# Tuning a minibinder against a DnaD domain protein

The target is a DnaD domain protein from Eubacteriales, possibly just one domain of it: MYSKVIEFYLKKINSTASFSEVKLIDSYIDEMEEDLIIEAMNITIKNNKANTRYATRYIKAILDNWLNENITTLKQYRSKGGEQNARDEPTKRSFKKGYGTKI

The starting design is an 85-residue minibinder: SEEEIEEVIRELRRLVKENEIPTDELIEMVIDFILVLYSMWKEGRLSDRAFAKYFSQLNKLMRILERKLEREQRRGGRRGRGRRQ

The site on the target combines helical residues (Ile6, Glu7, Leu10, Lys11, Phe19, Val22, Lys23, Asp26 and Asp30) with loop residues, from Met1 to Ser3 and from Ser15 to Ser18. It offers a mix of hydrophobic side chains, charges and exposed backbone. The binder faces it with its second and third helices.

Every structure and outcome here is a computational prediction, and none comes from an assay. In each round, a script makes one substitution in the baseline, the best design so far, and the variant is compared with that baseline.

## Round 1: Leu35 to Phe

The Leu35 to Phe variant is predicted to bind the target far worse. Leu35, on the binder's second helix, nestles among the target's Tyr2, Ile6, Glu7 and Leu10. With Phe there, the complex cannot be modelled with confidence, so its contacts are uncertain. A rigid ring may simply be too bulky for the space leucine fills. Leu35 stays.

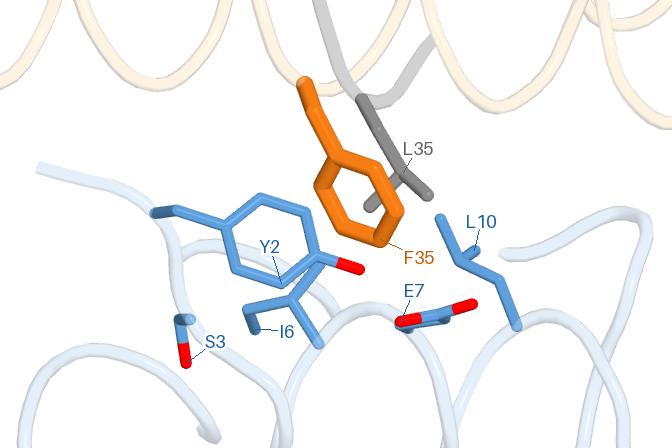
Leu35 to Phe near target Tyr2, Ile6, Glu7 and Leu10, with the old side chain in gray, the new one in orange and the target's residues in blue. In every panel, a dashed line is a polar contact in that particular model; the text follows the consensus of the predictions, so the two can differ.

## Round 2: Ser39 to Asp

All told, the Ser39 to Asp variant is expected to bind about as strongly as the baseline. One turn further along the helix, Ser39 touches target Met1 and hydrogen bonds to its backbone. Asp gives that up and leans on target Tyr2 instead. The trade looks roughly even, and the baseline keeps its serine.

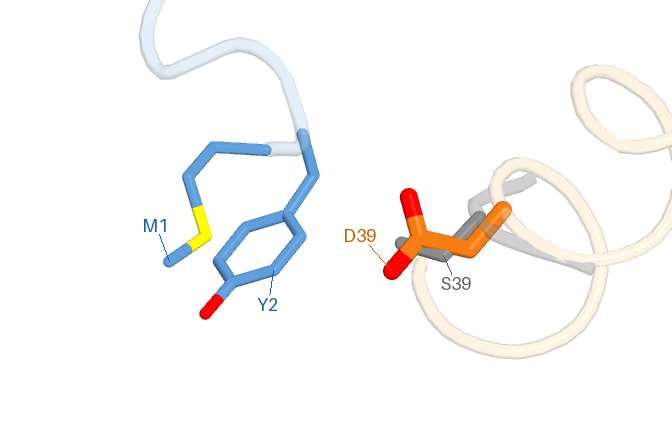
Ser39 to Asp beside target Met1 and Tyr2.

## Round 3: Tyr38 to Gln

For the Tyr38 to Gln variant, predicted binding deteriorates sharply. Tyr38 reaches from the second helix to target Ser3, Ile6, Val22 and Asp26, and hydrogen bonds to that aspartate. The variant yields no reliable bound structure. Gln can also donate a hydrogen bond, so what it lacks may be the flat, rigid ring. The substitution is dropped.

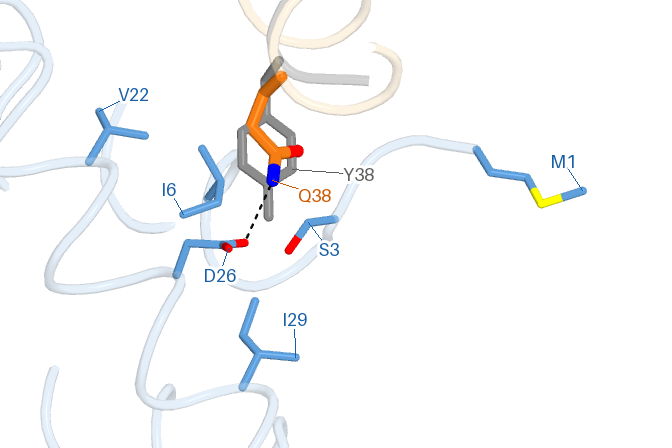
Tyr38 to Gln among target Ser3, Ile6, Val22 and Asp26.

## Round 4: Glu66 to Val

The Glu66 to Val variant is predicted to bind the target better. Glu66, on the third helix, hydrogen bonds to target Ser15. Val instead rests against target Thr16, which binder Asn59 stops leaning on. Threonine has a methyl group to offer, and a compact nonpolar partner may suit it better than a flexible acid suits the loop. Val66 joins the baseline.

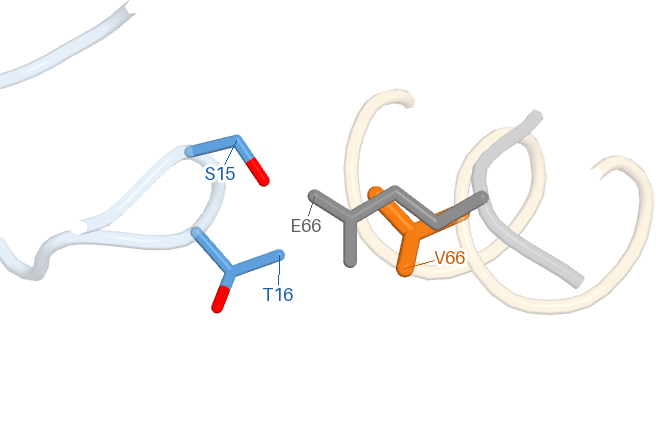
Glu66 to Val next to target Ser15 and Thr16.

## Round 5: Gly82 to Ala

The Gly82 to Ala variant binds the target no differently, as far as the prediction can tell. Position 82 lies in the binder's C-terminal tail, where neither residue makes lasting contact with the target. Binder Leu35 picks up a contact with target Tyr2, with no evident link to so distant a change. Gly82 remains.

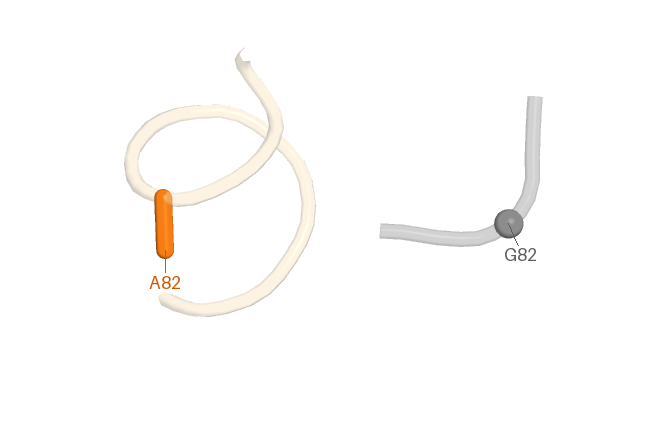
Gly82 to Ala, with the old binder laid onto the new pose and no target residue close enough to draw.

## Round 6: Met62 to Glu

With Met62 changed to Glu, computed binding falls steeply. Met62, on the third helix, lies against target Ser15, while Glu only grazes it. The likely cost is replacing a pliable, nonpolar side chain with a charge that would rather stay in water. The baseline holds on to Met62.

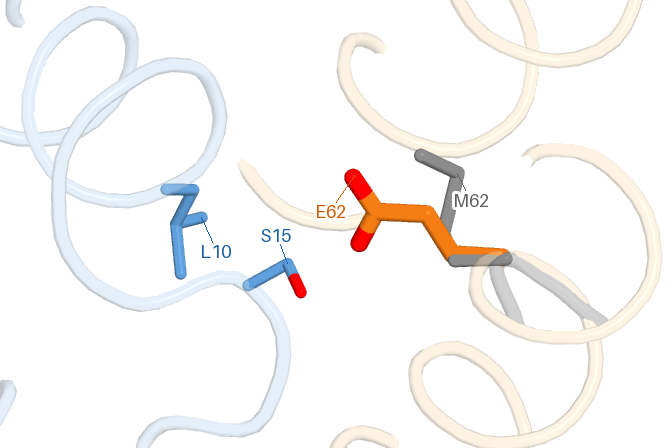
Met62 to Glu near target Leu10 and Ser15, with the old binder laid onto the new pose.

## Round 7: Glu28 to Arg

The Glu28 to Arg variant is expected to bind the target worse. In the current baseline, Glu28 on the second helix forms a salt bridge with target Lys11. Arg finds no stable partner, and binder Ile34 also loses touch with target Leu10. Removing a favorable charge pair plausibly explains the decline, so Glu28 is kept.

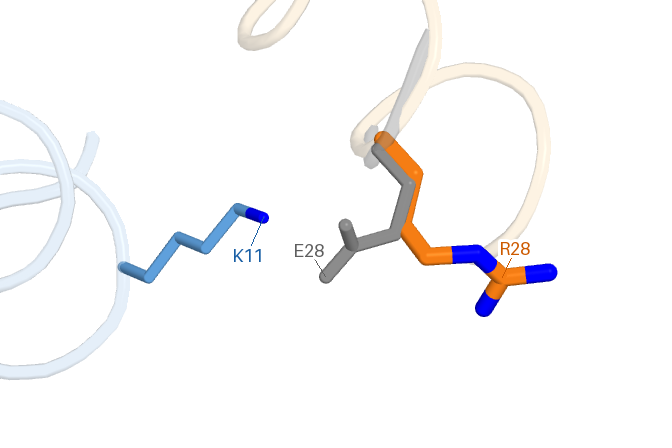
Glu28 to Arg near target Lys11.

## Round 8: Glu28 to Gln

All told, the Glu28 to Gln variant is predicted to bind more weakly. Gln has nearly the shape of Glu but no charge, and the salt bridge to target Lys11 dwindles to a glancing contact. Since both a neutral and a positive replacement fall short, the negative charge itself appears to matter. Glu28 stays again.

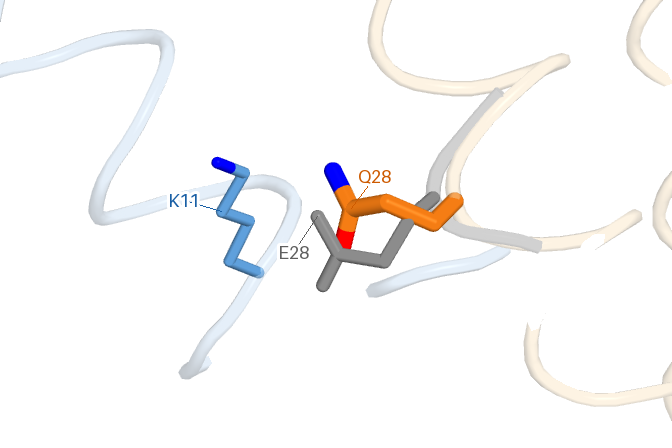
Glu28 to Gln near target Lys11.

## Round 9: Val66 to Ile

For the Val66 to Ile variant, predicted binding persists essentially unchanged. Val sits against target Thr16, whereas the slightly longer Ile only brushes target Ser15 and Thr16. Either branched, nonpolar residue seems to serve here, and the extra carbon brings no clear return. The baseline retains Val66.

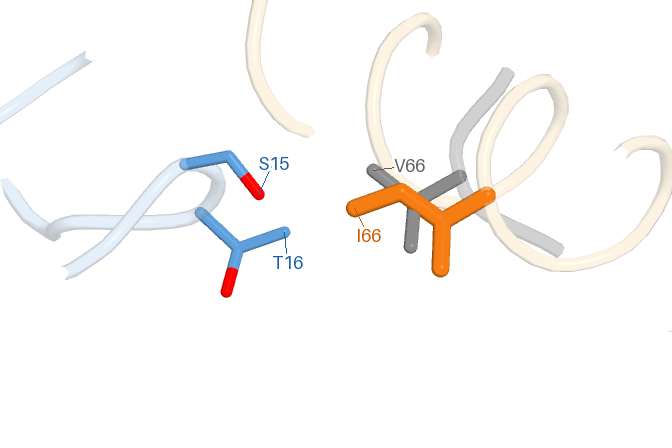
Val66 to Ile beside target Ser15 and Thr16.

## Round 10: Tyr38 to His

The Tyr38 to His variant binds the target better in the prediction. His preserves the hydrogen bond to target Asp26 and the contact with Ile6, while letting go of target Ser3 and Val22. Nearby, binder Leu35 gains target Tyr2 and loses Leu10.

Set beside the Gln result, this suggests the position wants a ring that can donate a hydrogen bond. The smaller ring may fit more comfortably, though the contacts alone do not explain the gain. His38 is carried forward.

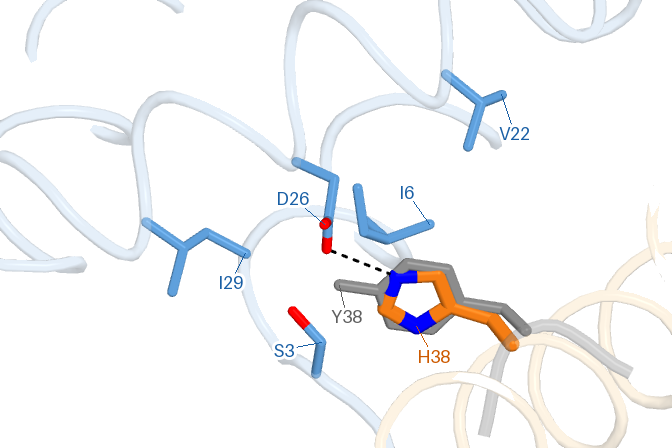
Tyr38 to His among target Ser3, Ile6, Val22 and Asp26.

## Round 11: Met62 to Tyr

The Met62 to Tyr variant is computed to bind far more weakly. Tyr still meets target Ser15, but binder Ile34 parts from target Leu10, and binder Asn59 loses a hydrogen bond to the backbone of target Thr16. The ring may be pushing its neighbors out of place. With Glu also faring badly, the position seems to need something both slender and nonpolar. Met62 remains.

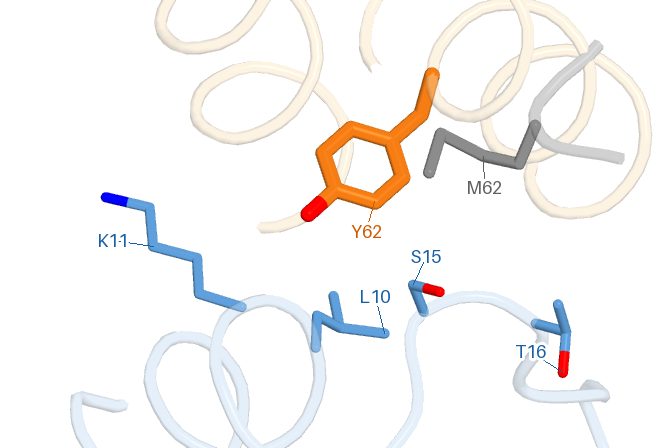
Met62 to Tyr near target Leu10, Lys11, Ser15 and Thr16.

## Round 12: Phe55 to Tyr

For the Phe55 to Tyr variant, modelled binding improves. Phe55, on the third helix, lies across target Ala17, Ser18, Phe19 and Val22. Tyr keeps all of that and adds a hydrogen bond to the backbone of target Ala17. Loops often leave backbone groups free to pair, and the new hydroxyl seems to reach one without disturbing the ring's fit. Tyr55 enters the baseline.

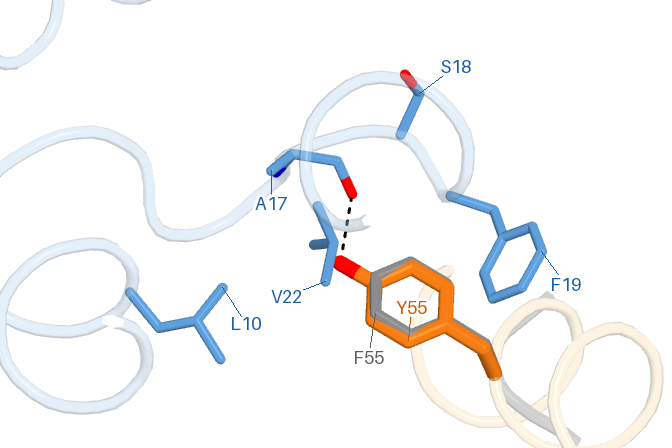
Phe55 to Tyr against target Ala17, Ser18, Phe19 and Val22.

## Round 13: Asn59 to Arg

The Asn59 to Arg variant is predicted to bind about as well as the baseline. By now Asn59, on the third helix, only skims target Thr16 and Ala17. Arg hydrogen bonds to the backbone of both and lies along target Ala17 and Ser18. However, binder Arg63 loses its own bond to the target's Thr16 backbone, so the arginines may be competing for the same loop. Asn59 stays.

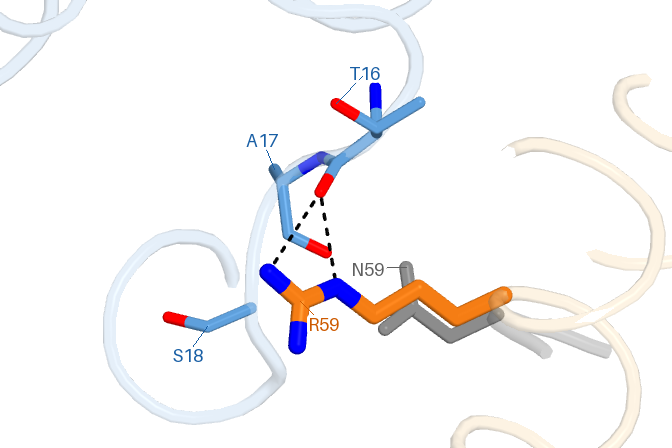
Asn59 to Arg along target Thr16, Ala17 and Ser18.

## Round 14: Ala52 to Gly

All told, the Ala52 to Gly variant is expected to bind no differently. Ala52, on the third helix, touches target Phe19, and with its methyl group removed that contact nearly disappears. It appears to be a minor part of the grip on that ring. The baseline keeps Ala52.

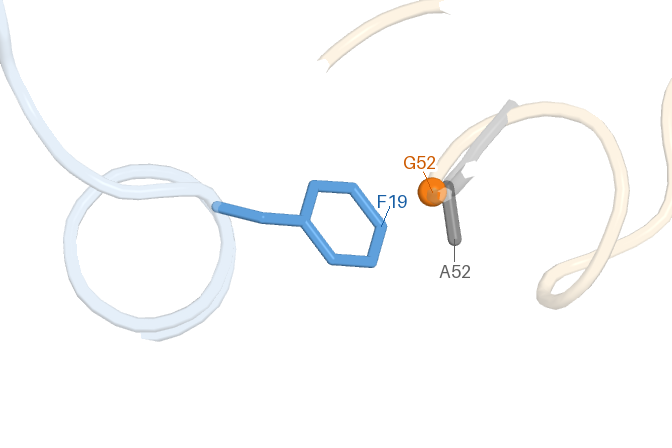
Ala52 to Gly beside target Phe19.

## Round 15: Gly82 to Pro

With Gly82 changed to Pro, predicted binding holds about level. Proline restricts the backbone far more than glycine, but this tail position still does not engage the target. Binder Arg63 loses its hydrogen bond to the backbone of target Thr16, at no apparent cost. The substitution is not adopted.

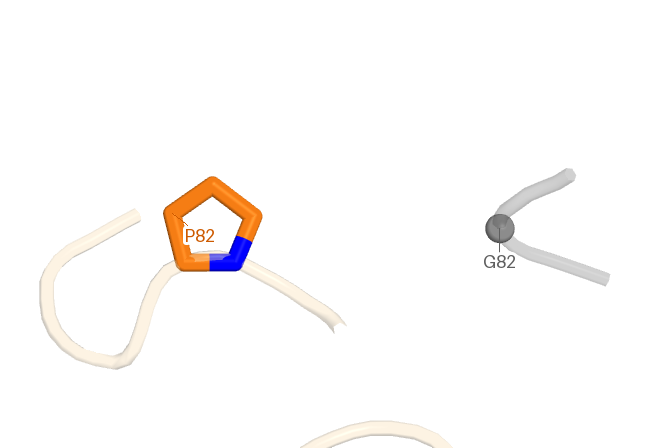
Gly82 to Pro, with the old binder laid onto the new pose and no target residue near enough to show.

## Round 16: Ile31 to Leu

The Ile31 to Leu variant is predicted to bind the target far worse. Both residues reach from the second helix to target Leu10 and Lys11, but with Leu in place, binder Ile34 loses its contact with target Leu10. The contacts only partly account for so large a drop. Leu branches one carbon further from the backbone, which may be enough to upset a snug fit. Ile31 is retained.

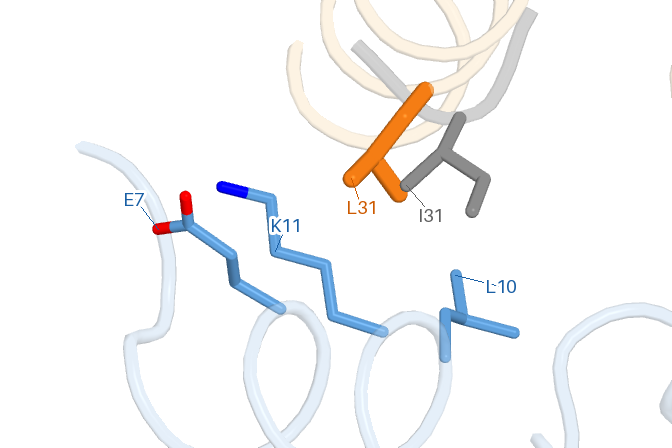
Ile31 to Leu near target Glu7, Leu10 and Lys11.

## Round 17: Asp32 to Asn

The Asp32 to Asn variant is computed to bind with much the same strength. Asp32, on the second helix, forms a salt bridge with target Lys11, and neutral Asn makes no lasting contact. Binder Glu28 is still available to that lysine, which may make this acid dispensable. Asp32 stays, as nothing is gained.

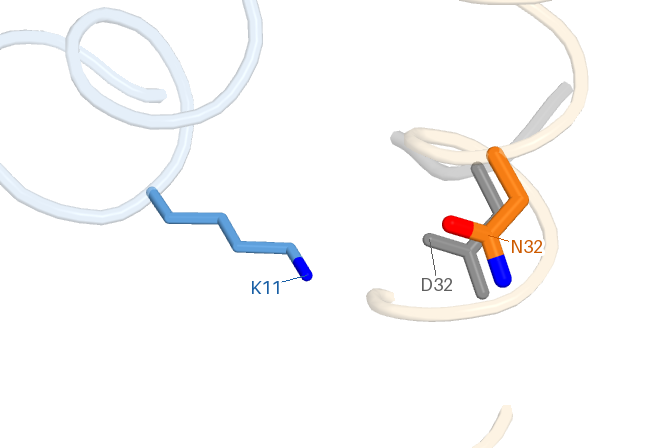
Asp32 to Asn near target Lys11.

## Round 18: Phe51 to Ile

For the Phe51 to Ile variant, predicted binding deteriorates badly. Both side chains reach from the third helix to target Phe19, but the surroundings rearrange. Binder Trp41 and Asp48 gain contact with target Phe19, and binder His38 replaces Trp41 in resting against target Asp26. Binder Tyr55 loses both its hydrogen bond and its packing with target Ala17.

The Phe51 ring therefore seems to help hold the wider interface in position, which the smaller Ile cannot do. Phe51 remains.

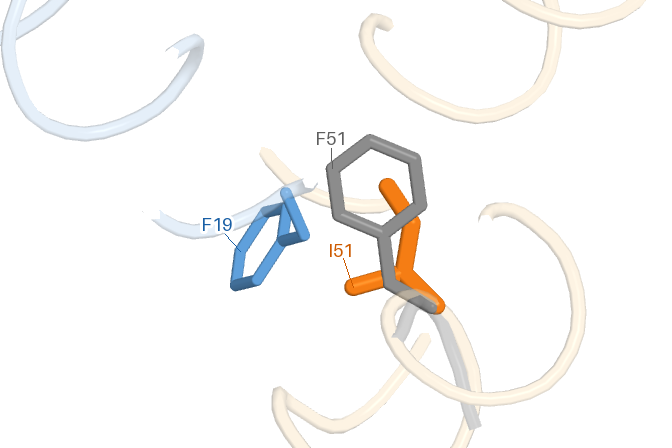
Phe51 to Ile beside target Phe19, with the old binder laid onto the new pose.

## Round 19: Val36 to Phe

The Val36 to Phe variant is expected to bind the target about as well. Val36, on the second helix, touches target Tyr2, and Phe does the same. There is apparently room for a ring here, but no reward for one. The baseline keeps Val36.

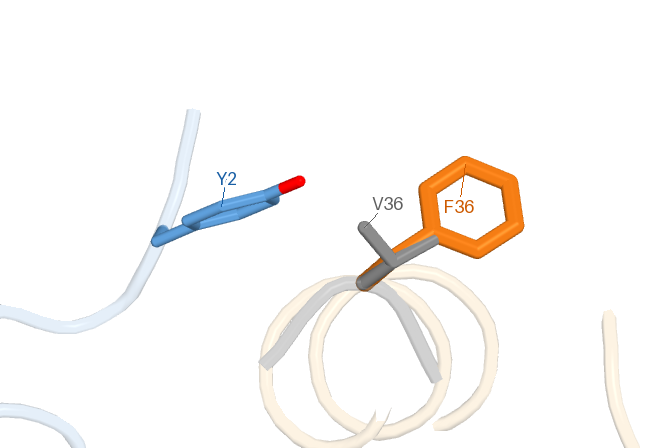
Val36 to Phe next to target Tyr2.

## What this target wants from a binder

The best design is the baseline from round 12, combining Glu66 to Val, Tyr38 to His and Phe55 to Tyr. It is predicted to bind far better than the starting design, and its interface is modelled with confidence.

Its sequence is: SEEEIEEVIRELRRLVKENEIPTDELIEMVIDFILVLHSMWKEGRLSDRAFAKYYSQLNKLMRILVRKLEREQRRGGRRGRGRRQ

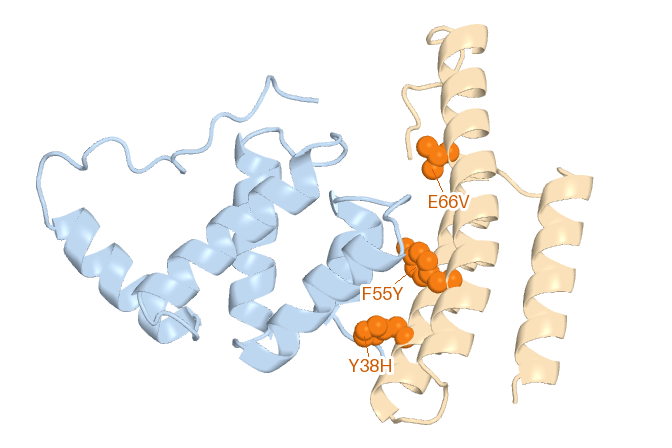
The final complex, with the target in pale blue, the binder in pale orange and the side chains that differ from the start as orange spheres.

On the binder's second helix, the predictions favor closely fitted aliphatic residues: Ile31 against target Leu10 and Lys11, and Leu35 against target Tyr2, Ile6 and Glu7. They favor an acid at position 28 for target Lys11, and a ring that hydrogen bonds to target Asp26 at position 38, where His does best of those tried. Binder Trp41 and Lys42 also engage target Asp26, though neither is varied.

On the third helix, they favor aromatic Phe51 against target Phe19, and Tyr55 for its packing and its hydrogen bond to the target's Ala17 backbone. Along the same target loop, they prefer flexible, nonpolar Met62 by Ser15 and a branched, nonpolar residue such as Val66 by Thr16.

The substitutions tried at binder positions 32, 36, 39, 52, 59 and 82 make little predicted difference, even when they add hydrogen bonds. What the predictions warn against is removing the charge at 28, losing the ring at 38 or 51, adding a ring at 35 or 62, placing an acid at 62, and treating Leu as interchangeable with Ile at 31.